Biochemist: Which surface does this minibinder cover on its target, the 2-amino-4-hydroxy-6-hydroxymethyldihydropteridine pyrophosphokinase from Spirochaetales? Here are the sequences.

Target: MGERVDKIPRRKIASGTALVNLREKSGEEKMAEREGYEVILGLGSNQGFSREILFKAVQELGVLLKDLRMSRIYLTKPRHLVEQPMYYNCAVVGFYQGSPEELLTSIQKIEERYGRDRSKEQRWGARRLDIDILIMGNLIINDGPRLQIPHPRLLERKFALLPLLELCPLCQDPRTGIPLWQIYEQLPDQGIYYTDMEYYNQPSWKNQK

Starting binder: METLNLLGVEITASEIIMIALPGEPVPLPLNDEESAVVYVKRVGDDIFEVTVVKVEAGDYTQEEQEELVEEAIEEEEQ

Co-folded model of the target and the binder:
């Protein structure tokens, strides 16, 4: 009794509320201004040197895609135990002037170059890089397990949606027109993709360029 | 609009969307002496209601953050 800080601290300095209208141009309008397609790719890595592997992959993608932008890297924790490796996830957006099949082929080559551990320094364990086509303009492609656009599991995965929404917050599902942020809100928790501790300690989320 | 400035707290359009996704107030440190509690509620297709409460720096529980936001909203309705 007594030494607790038990007065509810009303340390308020000021408060306010505003209504904000966030109308942005769609991906279709951006594509009309440029040749080719606006592409959003998801990247993941779950082995040692994951940040380095992701940055190397993004550098290669910058040669492939015009005007490339990269999301922050998010850490995806296993839901139950630490027995599984933690995943590092990010997304990129850019413009690609080829076919979806050519893009897939190029992505697969990058996965082989930057996700393999075949050098002397890479013999210590498997390193994996996954690059997925999440969205490519308004294309809807279902070519069996070889190629599906939008990515068949996009709407189920917060670890793909969160970095995508950082880059393209008003992006819609091309099949339904439903904003992806609505899909994200309806999904159950999947291992906490808020980097609250990083958020407090990283100024870039507030002034991202 | 690229950035909302409310009470000297700058919040980008992307941050408004990302804060709205959890549906809970989010603490935002500003400096050693001040922080903010920010709550974003979607109220229309592209329309968001952003509430900012500036507070002395410190650790606030989720319940305390919710109370701060509720009080701020009630003050504006009056």

Structural biologist: It follows an extended segment near the target's N-terminus, from Arg11 to Arg23, mostly through backbone hydrogen bonds from its fifth strand. Its first helix lies against target Leu22, Pro169, Tyr184 and Glu185. All structures and effects on binding here are computed predictions, not measurements.

Biochemist: What does P22L do in that first helix?

Structural biologist: It is predicted to improve binding and becomes the baseline. The proline only grazes target Tyr194, whereas leucine rests against the ring. Binder Met18 also gains contact with target Arg72, and binder Leu21 with target Leu162 and Leu165. A longer nonpolar side chain probably helps seat this end of the helix.

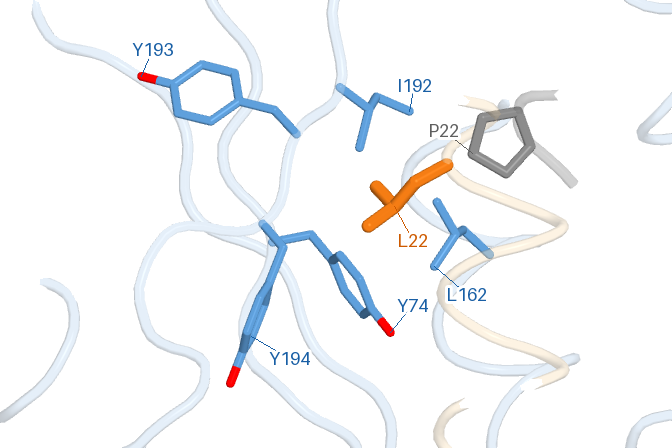
P22L near target Tyr74, Leu162, Ile192, Tyr193 and Tyr194, with the old side chain in gray, the new one in orange and target residues in blue. Here and below, any dashes link polar atoms that lie close in one sampled model; the text follows the consensus of the predictions, so the two can differ.

Biochemist: And E15Q, in the same helix?

Structural biologist: That variant ranks far lower. Binder Glu15 only brushes target Arg72, yet with glutamine the model cannot place the binder reliably. Glutamine is similar in size but neutral, so the negative charge may matter, although such a faint contact hardly explains so large a drop.

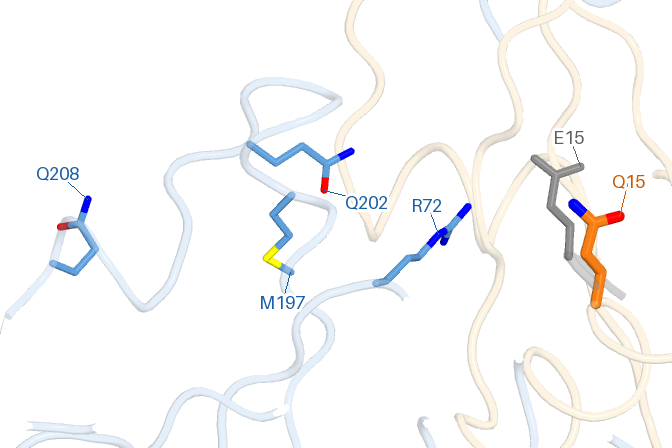
E15Q, shown with target Arg72, Met197, Gln202 and Gln208.

Biochemist: What about G58E, in the loop after the fifth strand?

Structural biologist: Predicted binding is essentially unchanged, so the glycine stays. It has no consistent partner, and glutamate only skims target Arg11. Binder Val55 gains contact with that arginine, while binder Asp46 loses a salt bridge to target Arg23.

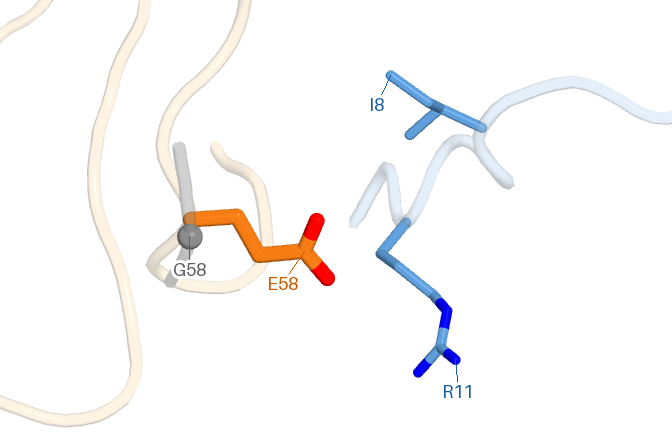
G58E, shown with target Ile8 and Arg11.

Biochemist: How does the combination E15Q/F48M fare?

Structural biologist: By the model, it is much less likely to bind than the baseline. Binder Phe48 normally pairs its backbone with target Val20 and leans on target Leu22, but this variant yields no dependable arrangement to compare. E15Q alone has the same effect, so we learn little about the methionine.

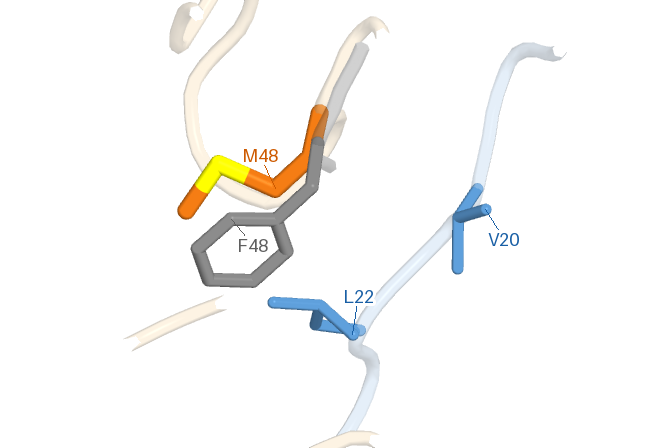
The F48M mutation, shown with target Val20 and Leu22.

Biochemist: What happens with E2K/P27I?

Structural biologist: The pair ranks higher, and both mutations join P22L in the baseline. Binder Glu2, in the opening loop, touches target Lys25, while the new lysine has no lasting partner. Neither proline nor isoleucine at position 27, in the third strand, engages the target consistently. Binder Leu6 gains contact with target Ala18, but the contacts offer no clear explanation, and neither mutation can be credited alone.

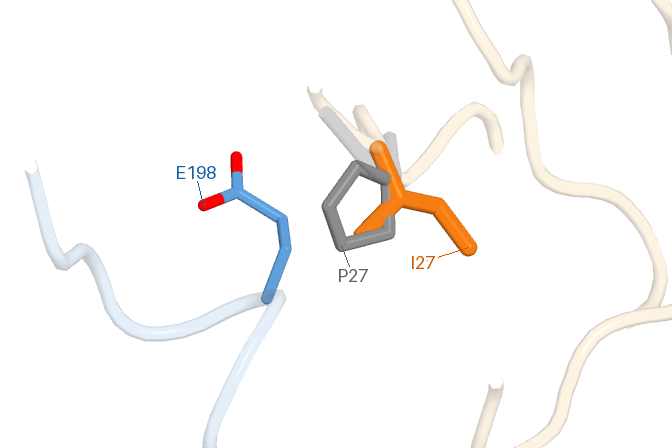
The P27I mutation, shown with target Glu198.

Biochemist: And E15W/V52R, which changes both the first helix and the fifth strand?

Structural biologist: It is predicted to impair binding severely. Tryptophan lies against target Arg72 more fully than glutamate does. Binder Arg52 keeps valine's backbone pairing with target Gly16 and adds a hydrogen bond to the backbone of target Ala14. Nearby contacts are rearranged, however: binder Leu6 leaves target Thr17 and Ala18 for Val20, which binder Leu4 gives up. Either that disturbance or the lost charge at position 15 could be responsible.

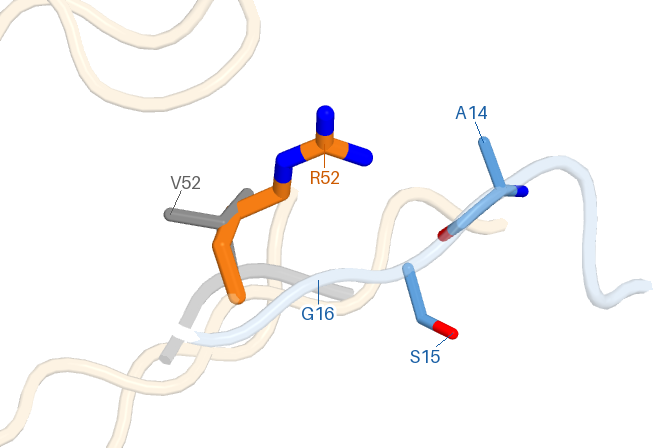
The V52R mutation, shown with target Ala14, Ser15 and Gly16.

Biochemist: M18L swaps one nonpolar residue for another in the first helix. How does it rank?

Structural biologist: Far lower than the baseline. Binder Met18 lies against target Arg72, Tyr74 and Tyr194, whereas leucine meets target Glu166 and Trp205 as the binder settles differently. Hydrogen bonds from binder Ser14 to target Arg72 and from the backbone of binder Leu21 to target Tyr184 disappear. Methionine's flexible, unbranched chain seems to fit a space that branched leucine cannot.

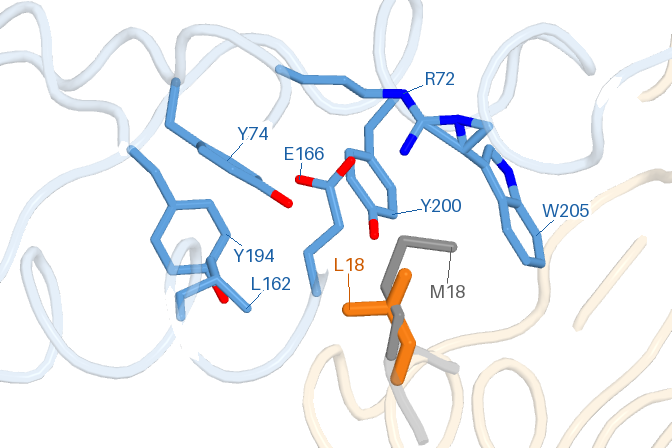
M18L, shown with target residues including Arg72, Tyr74, Glu166, Tyr194 and Trp205.

Biochemist: What about I47F/V53R, both in the fifth strand?

Structural biologist: The model makes this variant less likely to bind. Phenylalanine turns isoleucine's glancing contacts with target Leu19 and Asn21 into closer ones. Arginine keeps valine's contact with target Ser15 but loses Lys12, and binder Lys54 loses its backbone bond to target Ile13. Binder Leu22 also parts from target Tyr194. Added positive charge may suit the basic stretch around target Lys12 poorly, though the two mutations cannot be separated.

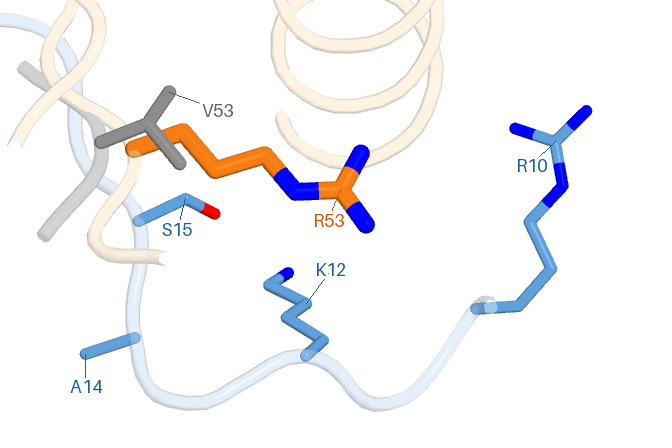
The V53R mutation, shown with target Arg10, Lys12, Ala14 and Ser15.

Biochemist: How does E33D/V52H compare?

Structural biologist: It ranks lower, so the baseline stands. Neither acid at binder loop position 33 holds a target contact. Histidine preserves the backbone pairing with target Gly16, adds a hydrogen bond to that backbone, and rests on Ser15 and Gly16. But the binder moves, its Leu6 losing target Thr17 and Ala18 and its Leu7 losing target Ala14. Both larger replacements for binder Val52 thus accompany lost Leu6 contacts, which suggests crowding, though neither appears alone.

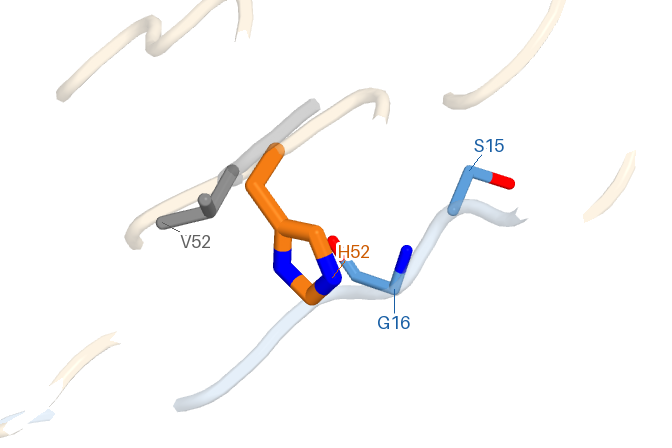
The V52H mutation, shown with target Ser15 and Gly16.

Biochemist: Back in the first helix, what does S14E do?

Structural biologist: A large loss of binding is predicted. Serine's hydrogen bond to target Arg72 goes, and glutamate makes only fleeting contact with target Arg69 and Glu166. Binder Glu15 gains a salt bridge to target Arg72, evidently without compensating. The position may need a short hydrogen-bonding side chain.

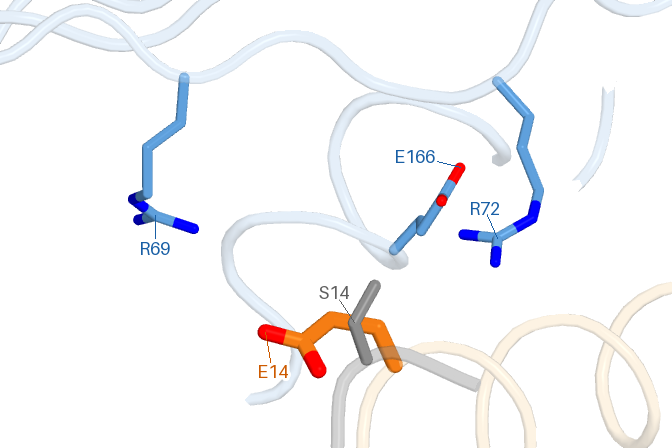
S14E, shown with target Arg69, Arg72 and Glu166.

Biochemist: And tyrosine there, as part of S14Y/I47V?

Structural biologist: That also ranks far lower. Tyrosine gives up the bond to target Arg72 and lies against target Glu166 and Trp205. The binder is repositioned, its Met18 losing target Arg72 and Tyr194 and its Leu21 losing target Leu162. In the fifth strand, valine contacts target Asn21, which isoleucine only brushes. This fits a preference for a small residue at position 14, although I47V may contribute.

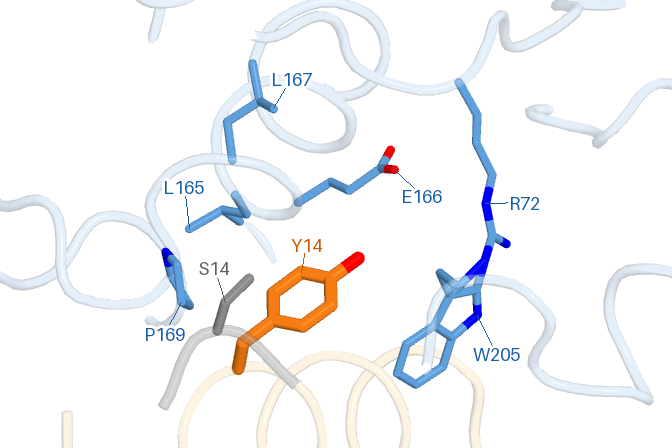
The S14Y mutation, shown with target residues including Arg72, Glu166 and Trp205.

Biochemist: What comes of D46M, in the loop before the fifth strand?

Structural biologist: This variant is more likely to bind, by the model, and becomes the baseline. Methionine keeps aspartate's backbone bond to target Leu22 and its contact with Arg23, and also nestles against target Leu22, Pro169 and Leu170. Binder Ala20, Leu21 and Phe48 gain contact with target Trp181, while binder Tyr60 loses target Arg11. The likely benefit is covering a nonpolar patch that a short, charged side chain serves poorly.

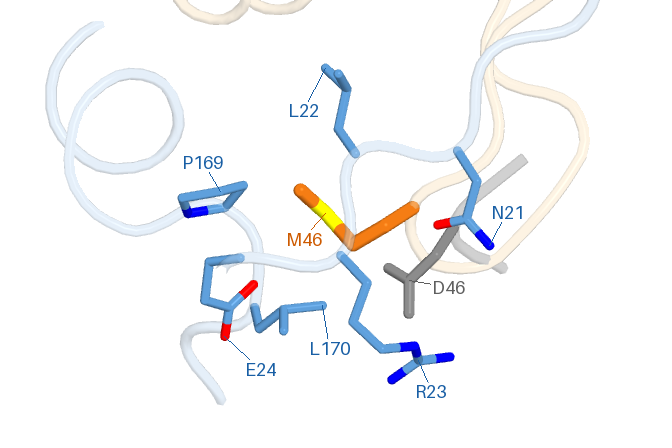
D46M, shown with target residues including Leu22, Arg23, Pro169 and Leu170.

Biochemist: How does S14E behave on this new baseline?

Structural biologist: Again it is predicted to impair binding greatly. Glutamate now forms a salt bridge with target Arg69 in place of serine's hydrogen bond to Arg72, and binder Leu6 trades target Ala18 for Gly16. Even a complementary charge apparently cannot replace what serine provides.

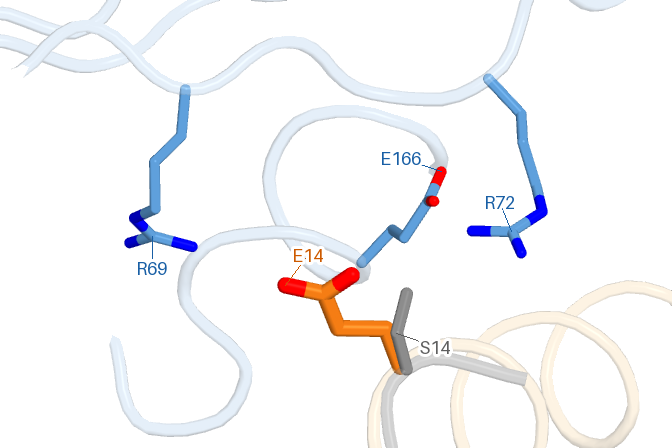
S14E in the binder carrying Met46, shown with target Arg69, Arg72 and Glu166.

Biochemist: What about A20K, farther along that helix?

Structural biologist: It falls far below the baseline in rank. Lysine retains alanine's contact with target Trp181 and adds a salt bridge to target Glu185. Among other rearrangements, binder Leu22 loses target Tyr74 and binder Leu6 loses target Ala18. The long side chain may unsettle the helix against the target, but its own contacts do not explain the drop.

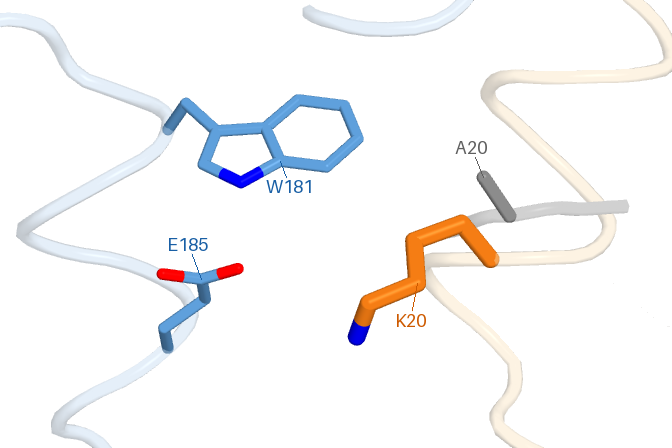
A20K, shown with target Trp181 and Glu185.

Biochemist: And E56D, in the fifth strand?

Structural biologist: It ranks about level with the baseline and is not kept. Aspartate preserves the backbone bond and contact with target Arg11 but loses the salt bridge, and binder Leu6 loses target Ala18. That salt bridge therefore seems to contribute little.

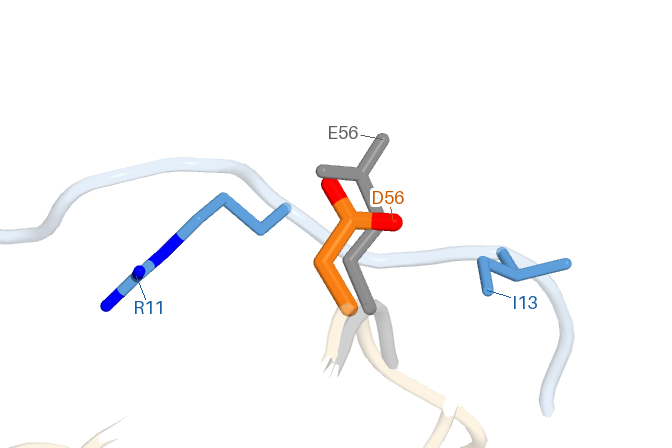
E56D, shown with target Arg11 and Ile13.

Biochemist: Which design comes out best overall?

Structural biologist: The one carrying E2K/P22L/P27I/D46M. It ranks far higher than the starting binder, and its interface is predicted with confidence.

Final binder: MKTLNLLGVEITASEIIMIALLGEPVILPLNDEESAVVYVKRVGDMIFEVTVVKVEAGDYTQEEQEELVEEAIEEEEQ

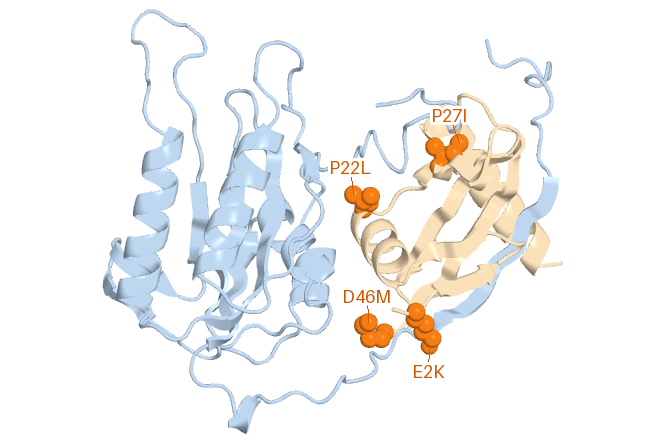
The whole final complex, with the target in pale blue, the binder in pale orange and the side chains of E2K/P22L/P27I/D46M as orange spheres.

Biochemist: So what does this target want from a binder?

Structural biologist: The predictions favor a strand paired along target residues 11 to 22, through the backbones of binder positions 46, 48, 50, 52, 54 and 56, with binder Leu4, Leu6 and Leu7 alongside. Acidic residues in the binder's second helix meet target Arg10 and Lys12, though no variant tests them.

They also favor nonpolar side chains of the appropriate shape: leucine at binder position 22 against target Tyr74, Tyr193 and Tyr194, methionine at 46 against target Leu22, Pro169 and Leu170, and methionine at 18 against target Arg72, Tyr74 and Tyr194. Binder Leu21, never varied, sits among target Leu162, Leu165, Trp181 and Tyr184. Near target Arg72, the preferred binder residues are a small hydrogen-bonding serine at 14 and an acidic glutamate at 15, while alanine suits position 20 beside target Trp181.

The predictions argue against glutamate at 14, glutamine at 15, leucine at 18 and lysine at 20. Less certainly, since the evidence comes from paired mutations, they discourage large aromatics at 14 and 15 and bulky replacements for the valines at 52 and 53. An added salt bridge is no guarantee of better predicted binding here. The model favors extending nonpolar contact while leaving the strand pairing and the seating of the helix intact.